Q: The target is a DUF551 domain-containing protein from Bacteroidota: MDWTNIKTKLPSKSGVYLVSASKPLSNGRFVFSYVAYYDKENNRWHKYDPFSDSDIKSETIDTVIGWIETLPTFLG

The starting antibody Fv, numbered sequentially along each chain, is: VH: QVKLVQSGAEVKKPGASVKVSCKASGYTEEEEGFAWVRQAPGQGLEWIGEIFPDEGKTNYAQKFQGRATMTADTSTSTVYMELSSLRSEDTAVYYCARYLITTFALDVWGQGTTVTVSS VL: DIQMTQSPSSLSASVGDRVTITCQASQDVRIWLNWYQQKPGKAPKLLIYYAKYLQSGVPSRFSGSGSGTDYTFTISSLQPEDIATYYCQQDYLFTSTFGGGTKVEIK

The two are predicted to dock like this:
């Protein structure tokens, strides 16, 4: 599984990707995996909620640091 | 725990090229990122570009596109910056710096390499 | 490339004073804004990343704020060891830019 850091390349298409995001803490940083939507038109990442009745691509995420070029064949 | 050690001072004539090296020692992650930043005497910091050696990717400030070339030798943990067609205004201290992977901020800096361009 | 306008270019203040430095970006840098301290003859040192978070080991008198195009760096109570030049850096996407720097001196 090969992560792509956002400073080398962004996704070529809008869509859903596995990302790594960073959350600063008072004594360090927390890095975690997340399933996010990439909006190629604006180069923005969004929270992805496919169970929403109205907007499945809502809040922006500013701290995405990496993403996977392809999703795994089975999305857990 | 990462240290960056740069090559020694250089004196060059206008029109020449210079190649500065930056050797990383200590623990490094598989994916690494490095920037080159220069500072002319009495002036501020100027970002030249960056290299991500594991991906082989480079990005350059527009001002340096076509003159700066960054390369890496992962077997020796060394990155290089070559600046061609030197002019007197290229006289500066050249720093390499490591990106903090989780934020892409420059958290470790080399000692700097003085490049003097004079006729 | 994104331009960064840093103000003031220099300032003098007394020990204990509150010091404020600003940076304005030519476009939204989405919190990808760092602050560095540089003492004479030394390489820069990272103080703040993501506009407002302190790097490990940085004293709490340093702080940052802002979003979008406008960012502020503050020293709440200036100390003698804070004599230095301070730089902002935007690091949004593929290229980066430093501000022009602010030289801080003590009266």
């Amino acid at each position: 599984m090969d992560w792509t850091n956002i400073k080398t390349k962004l996704p070529s298409k809008s869509g859903v990707y596995l990302v790594s995001a960073s959350k600063p803490l008072s004594n360090g940083r927390f890095v975690f995996s997340y399933v996010a939507y990439y909006d190629k038109e604006n180069n923005r990442w969004h929270k992805y909620d496919p169970f929403s009745d109205s907007d499945i691509k809502s809040e922006t995420i500013d701290t995405v640091i990496g993403w996977i070029e392809t999703l795994p064949t089975f999305l857990g | 725990q990462v240290k960056l050690v740069q090559s020694g001072a250089e004196v060059k004539k206008p029109g020449a090229s210079v190649k500065v090296s930056c050797k990383a020692s200590g623990y490094t992650e598989e994916e690494e990122g490095f920037a080159w930043v220069r500072q002319a005497p009495g002036q501020g910091l100027e970002w030249i570009g960056e290299i991500f050696p594991d991906e082989g990717k480079t990005n350059y400030a527009q001002k340096f596109q076509g003159r700066a070339t960054m390369t890496a030798d992962t077997s020796t943990s060394t990155v290089y910056m070559e600046l061609s067609s030197l002019r007197s205004e290229d006289t500066a201290v050249y720093y390499c710096a490591r990106y903090l992977i989780t934020t892409f901020a420059l958290d470790v800096w080399g000692q700097g390499t003085t490049v003097t361009v004079s006729s | 490339d994104i331009q960064m306008t840093q103000s003031p270019s220099s300032l003098s203040a007394s020990v204990g004073d509150r010091v404020t430095i600003t940076c304005q970006a030519s476009q939204d840098v989405r919190i990808w804004l760092n602050w560095y301290q540089q003492k004479p003859g030394k390489a820069p040192k990272l103080l703040i990343y993501y506009a407002k978070y302190l790097q490990s080991g940085v004293p709490s008198r340093f702080s940052g704020s802002g979003s979008g195009t406008d960012y502020t760096f503050t020293i709440s109570s200036l100390q003698p060891e804070d004599i230095a030049t301070y730089y902002c850096q935007q690091d949004y996407l593929f290229t980066s830019t430093f501000g022009g720097g602010t030289k801080v001196e003590i009266k």

A: All structures and outcomes here are computed predictions, untested by experiment.

Q: Would VH threonine 28 to serine, with VL tryptophan 32 to histidine, help or hurt the interaction?

A: They are predicted to help, and both carry forward. In CDR-L1, His32 keeps tryptophan's hydrogen bond to the target's Asp62 backbone but leaves Ile6, while nearby VL Arg30 gains a salt bridge to Asp62. VH position 28 makes no lasting contact either way. The smaller ring may let the loop settle differently, but neither mutation is isolated.

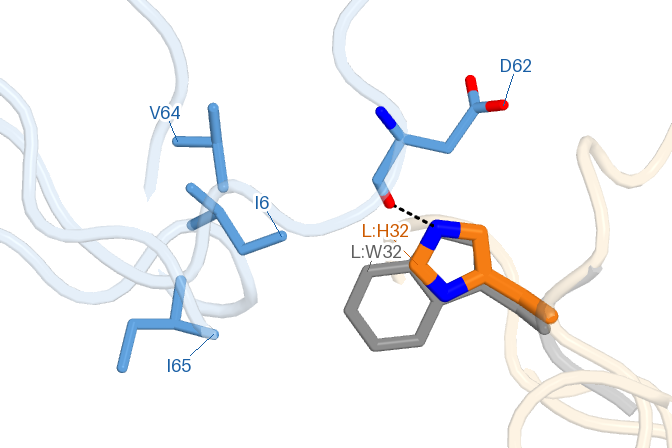
VL tryptophan 32 to histidine near Ile6 and Asp62, with the old side chain gray, the new one orange and target residues blue. Each close-up shows one of several predicted models, with close polar atoms joined by dashes; the text goes by what most predictions agree on, which may be fewer bonds.

Q: Does VH isoleucine 101 to glutamate improve or worsen binding?

A: It worsens predicted binding. This CDR-H3 residue trades packing against the target's Ile65 for a hydrogen bond to Asn5. A polar bond may be poor compensation for a hydrophobic contact.

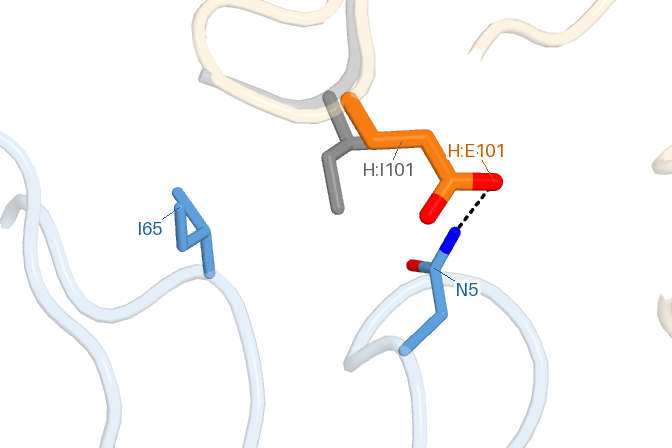
VH isoleucine 101 to glutamate, with target Asn5 and Ile65.

Q: True or false: VL tyrosine 53 to histidine would boost affinity.

A: False; predicted affinity stays level, so tyrosine remains. Either ring rests against the target's Pro24, suggesting that a smaller one suffices at this CDR-L2 position.

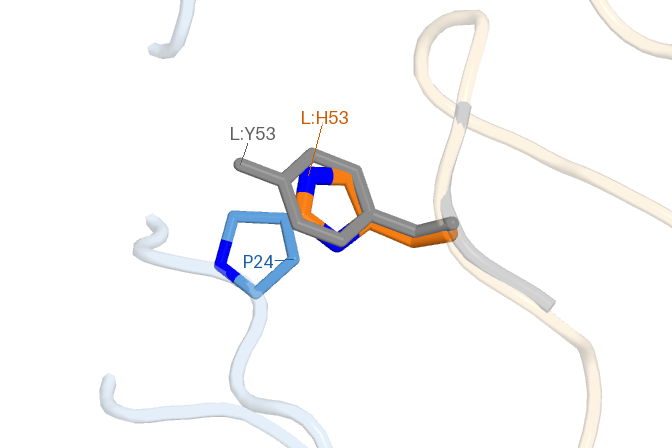
VL tyrosine 53 to histidine beside target Pro24.

Q: Is binding gained or reduced with VL aspartate 28 to asparagine, tyrosine 53 to proline, leucine 93 to arginine and phenylalanine 94 to histidine?

A: Predicted binding is greatly reduced, and the complex cannot be placed reliably. Previously, Asp28 paired with the target's Arg44, Tyr53 met Pro24, and CDR-L3's Leu93 and Phe94 covered the loop from Lys7 to Leu10. Putting polar groups against that lysine-rich loop, one of them positive, could be costly, but the cause is unresolved.

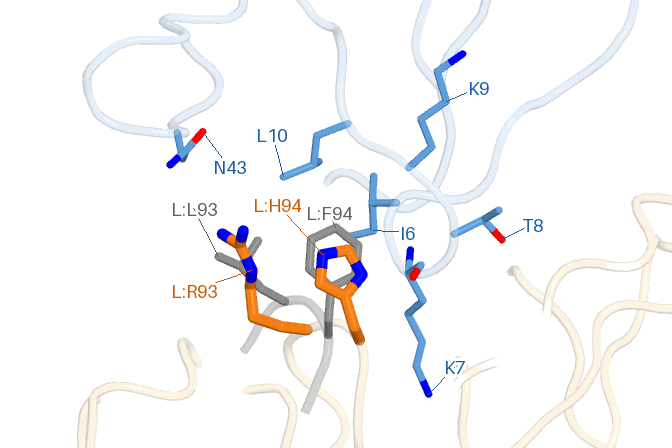
VL phenylalanine 94 to histidine and leucine 93 to arginine, with target Ile6 through Leu10 and Asn43.

Q: Could VL histidine 32 to glutamine cost the binder some grip?

A: No, the modelled grip stays about the same, and histidine is kept. Glutamine loses the hydrogen bond to the target's Asp62 backbone, but VL Asp91 forms a salt bridge with Lys7, perhaps compensating.

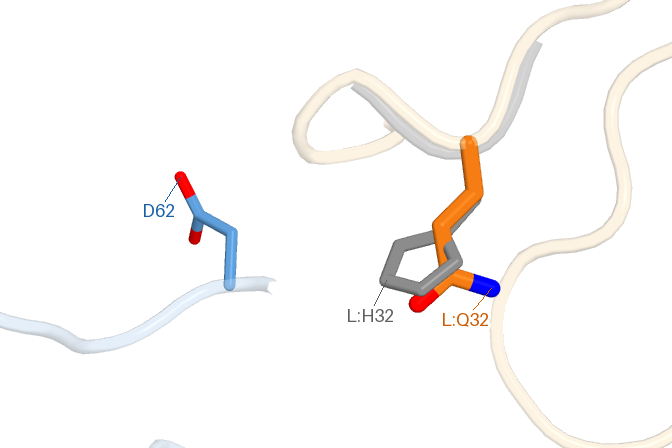
VL histidine 32 to glutamine beside target Asp62.

Q: Would VH glutamate 30 to glutamine and threonine 102 to asparagine, plus VL tyrosine 49 to asparagine and tyrosine 53 to leucine, help or hurt?

A: They are expected to hurt. Glu30 in CDR-H1 loses its salt bridge to the target's Arg29. Thr102 in CDR-H3 hydrogen-bonded to Ser22 and Arg29 and nestled against Val31 and Ile65, whereas asparagine only grazes that surface. Leu53 still meets Pro24, but Asn49 does not. Any of these losses could contribute.

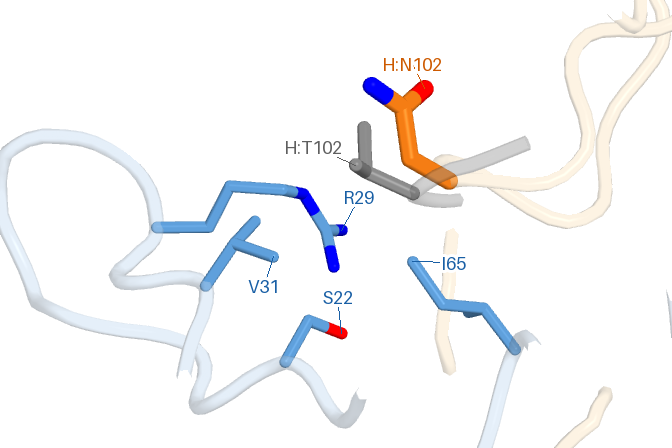
VH threonine 102 to asparagine, with target Ser22, Arg29, Val31 and Ile65.

Q: Does VL tyrosine 49 to phenylalanine improve or worsen binding?

A: It worsens it in the prediction. Both rings at this framework position lie against the target's Pro24, so the contacts don't explain the drop. Tyrosine hydrogen-bonded to Arg29 in the starting design, hinting that its hydroxyl is useful.

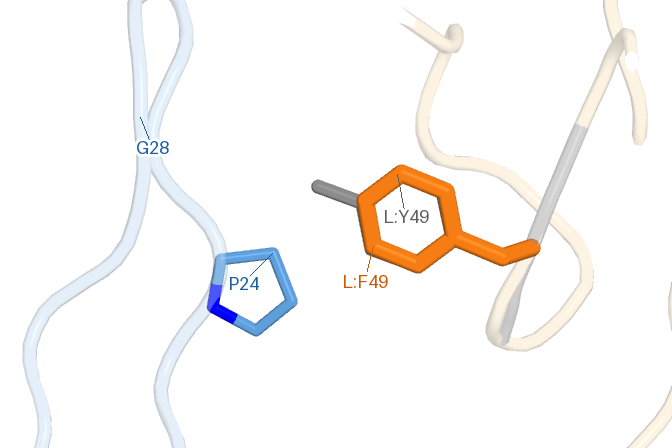
VL tyrosine 49 to phenylalanine, with target Pro24 and Gly28.

Q: True or false: VL phenylalanine 94 to tryptophan would boost affinity.

A: False; computed affinity is about level, and phenylalanine stays. Tryptophan covers the same target stretch, Lys7 to Leu10, so its bulk seems tolerated but unrewarded.

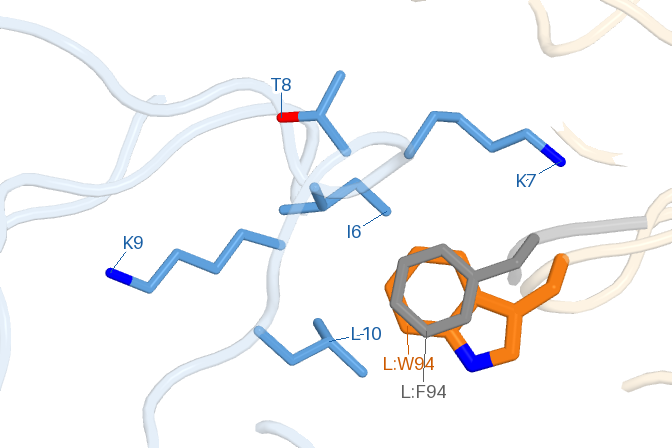
VL phenylalanine 94 to tryptophan along target Ile6 through Leu10.

Q: Is binding gained or reduced with VH isoleucine 101 to glutamate, threonine 103 to aspartate and leucine 106 to isoleucine, plus VL aspartate 28 to glutamate?

A: Gained, by prediction, and all four join the best design so far. In CDR-H3, Asp103 keeps threonine's packing on the target's Arg29 and adds a salt bridge, while VH Glu30 loses its own. VL Gln55 also hydrogen-bonds to Arg29. Glu101 and VL Glu28 only brush Ile65 and Arg44, respectively, and position 106 stays clear of the target. Asp103 is a plausible but unproven contributor, especially since Glu101 alone was unfavorable.

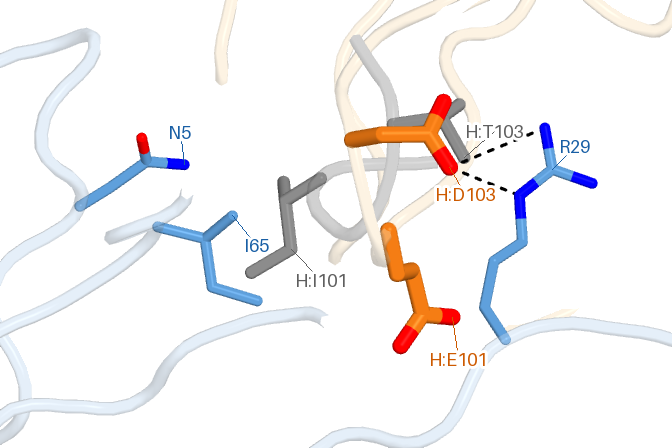
VH threonine 103 to aspartate and isoleucine 101 to glutamate, with target Asn5, Arg29 and Ile65.

Q: Could VL arginine 30 to proline and phenylalanine 94 to tyrosine cost some grip?

A: Yes, the predicted grip loosens. Pro30 still touches the target's Arg44 and removes a meeting of like charges, while Tyr94 adds a hydrogen bond to Leu10's backbone. Both look harmless by their contacts, though proline might distort CDR-L1.

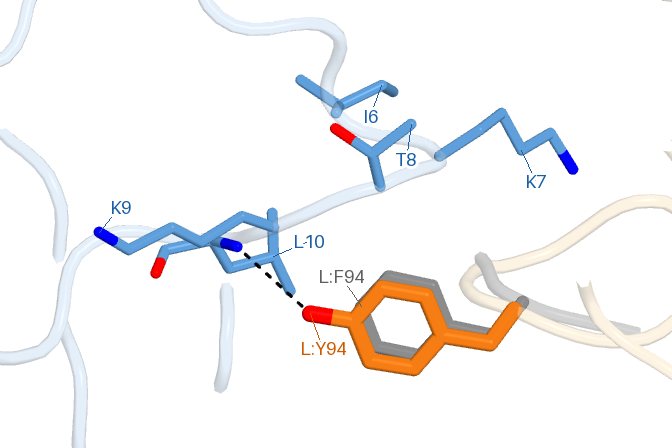
VL phenylalanine 94 to tyrosine, with target Ile6 through Leu10.

Q: Would VH tyrosine 99 to lysine help or hurt?

A: It is predicted to help, and is kept. Tyrosine had no stable target contact, and lysine puts a positive charge in CDR-H3 near the target's Lys7, which would normally repel. VL Asp91 regains its salt bridge with Lys7, so the benefit may be indirect, although that bridge has also appeared in trials that brought no gain.

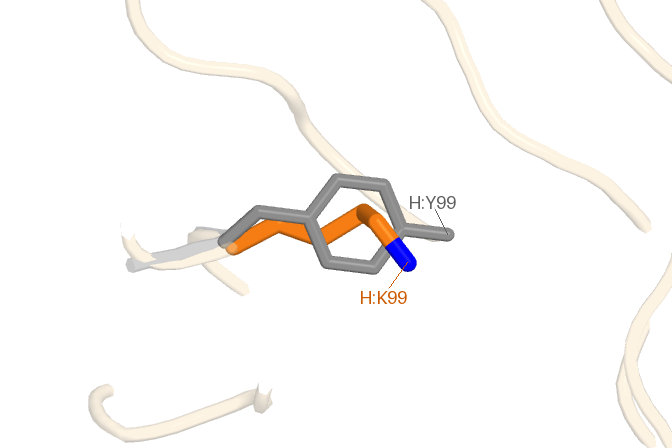
VH tyrosine 99 to lysine, with no target residue near enough to draw.

Q: Do VH glutamate 31 to lysine, glutamate 55 to valine and threonine 58 to alanine, plus VL tyrosine 92 to aspartate, improve or worsen binding?

A: They improve modelled binding, and all carry forward. Lys31 now grazes the target's Trp3 and Asn5, Val55 in CDR-H2 gives up hydrogen bonds to Asn5 and Thr8, position 58 remains out of contact, and VL position 92 stays marginal. Elsewhere, VL Arg30 bonds to Asn43's backbone and VL His32 packs against Asp62. The mutated residues' own contacts offer no clear explanation.

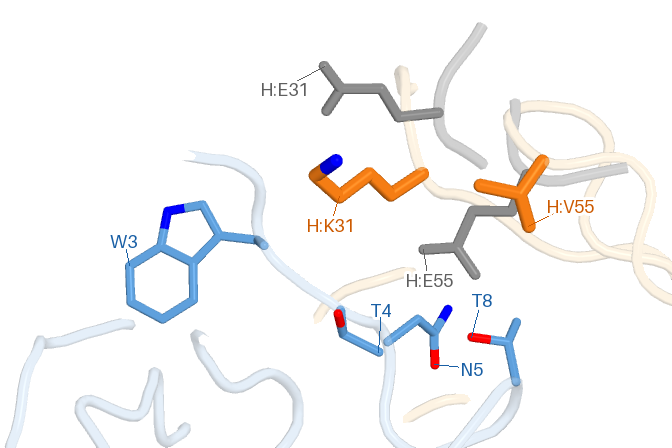
VH glutamate 55 to valine and glutamate 31 to lysine, with target Trp3, Thr4, Asn5 and Thr8.

Q: True or false: VH phenylalanine 52 to leucine, valine 55 to isoleucine and lysine 99 to arginine, plus VL phenylalanine 94 to tyrosine, would boost affinity.

A: False; predicted affinity goes down. Phe52 in CDR-H2 lay against the target's Asn5, Lys7 and Thr8, which leucine scarcely reaches. Ile55 remains peripheral, Arg99 presses its positive charge against Lys7, and Tyr94 again bonds to Leu10's backbone. Losing the broad Phe52 ring is one likely cost.

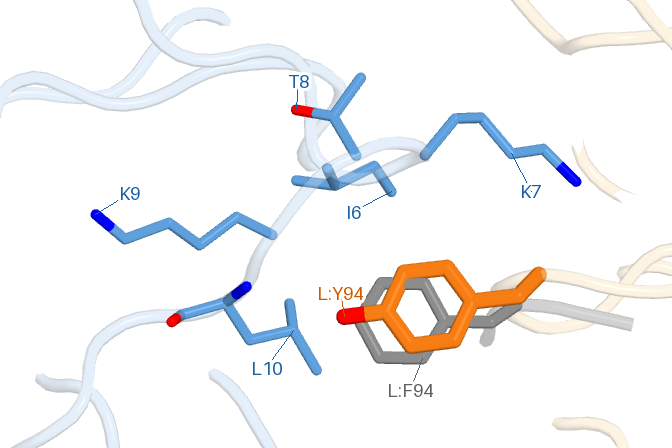
VL phenylalanine 94 to tyrosine beside target Ile6 through Leu10.

Q: Is binding gained or reduced with VH phenylalanine 104 to glutamate and VL tyrosine 49 to glutamate?

A: Sharply reduced, in the prediction. Phe104 in CDR-H3 sat against the target's Asn5, Ile6, Lys7 and Ile65, and Tyr49 against Pro24 and Arg29. Both glutamates turn to Arg29, Glu49 forming a salt bridge, while VH Thr102 loses its hold on Ser22 and Val31. Charge pairing apparently cannot replace this aromatic packing.

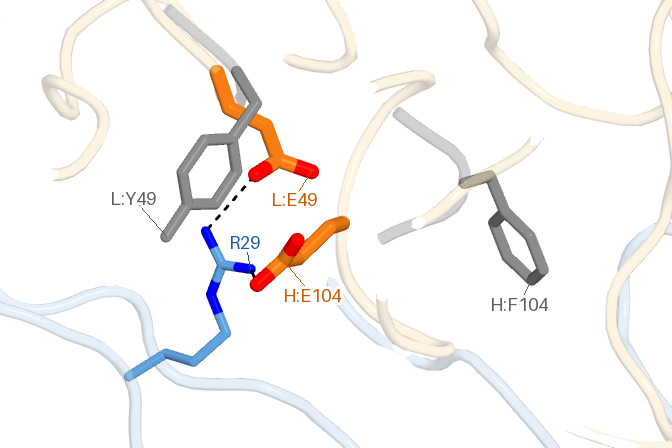
VH phenylalanine 104 to glutamate and VL tyrosine 49 to glutamate near target Arg29, with the old binder laid onto the new pose.

Q: Could VH lysine 31 to tyrosine, plus VL glutamate 28 to tyrosine, tyrosine 49 to phenylalanine and tyrosine 53 to arginine, cost some grip?

A: Yes, the predicted grip loosens greatly. VL Glu28 had by now formed a salt bridge with the target's Arg44, which tyrosine cannot make. Tyr31 loses lysine's faint contacts, Phe49 keeps its packing, and Arg53 adds a hydrogen bond to Pro24's backbone. The missing bridge and Phe49, already unfavorable alone, may both contribute.

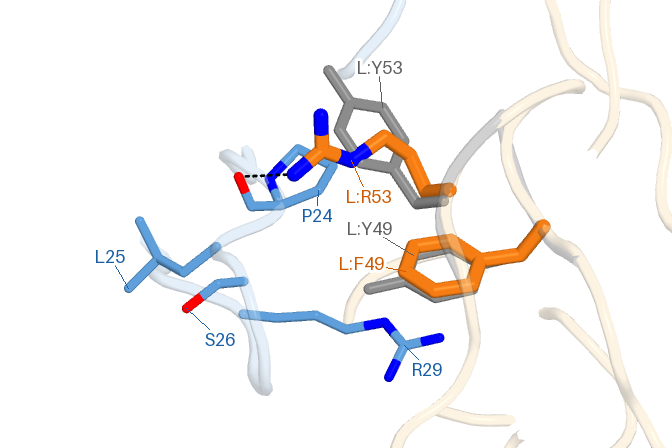
VL tyrosine 49 to phenylalanine and tyrosine 53 to arginine, with target Pro24, Leu25, Ser26 and Arg29.

Q: Which design comes out best?

A: The one from trial 12, which also carries the mutations of trials 1, 9 and 11. It is predicted to bind far better than the start, with a confidently modelled interface: VH: QVKLVQSGAEVKKPGASVKVSCKASGYSEEKEGFAWVRQAPGQGLEWIGEIFPDVGKANYAQKFQGRATMTADTSTSTVYMELSSLRSEDTAVYYCARKLETDFAIDVWGQGTTVTVSS VL: DIQMTQSPSSLSASVGDRVTITCQASQEVRIHLNWYQQKPGKAPKLLIYYAKYLQSGVPSRFSGSGSGTDYTFTISSLQPEDIATYYCQQDDLFTSTFGGGTKVEIK

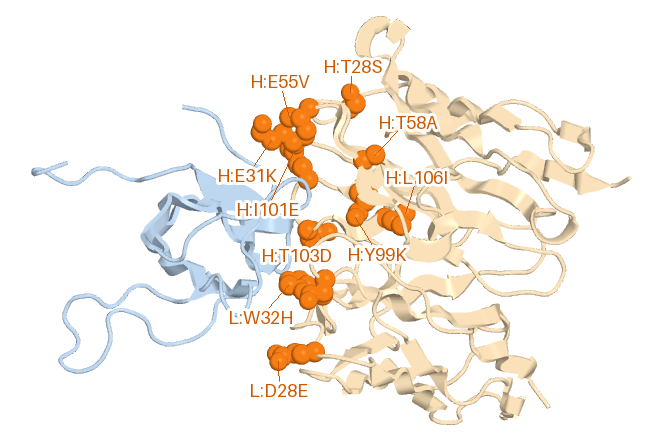
The whole final complex, with the target pale blue, the binder pale orange and side chains that differ from the start as orange spheres.

Q: What does this target want from a binder?

A: The predictions favor aromatic cover for the target's loop from Asn5 to Leu10, supplied by VH Phe52, VH Phe104 and VL Phe94, where tryptophan is also tolerated. On the strands, they favor VL Tyr49 and a ring at VL 53 against Pro24, with small, polar VH Thr102 by Ser22 and Val31. Acidic partners meet the target's positive residues in the best design: VH Asp103 with Arg29, VL Asp91 with Lys7 and VL Glu28 with Arg44. Lysine also beats tyrosine at VH 99, for unclear reasons.

The predictions argue against removing Tyr49's hydroxyl or trading hydrophobic packing for charge, though much of the evidence comes from combined mutations. An extra hydrogen bond or salt bridge is no guarantee of better predicted binding.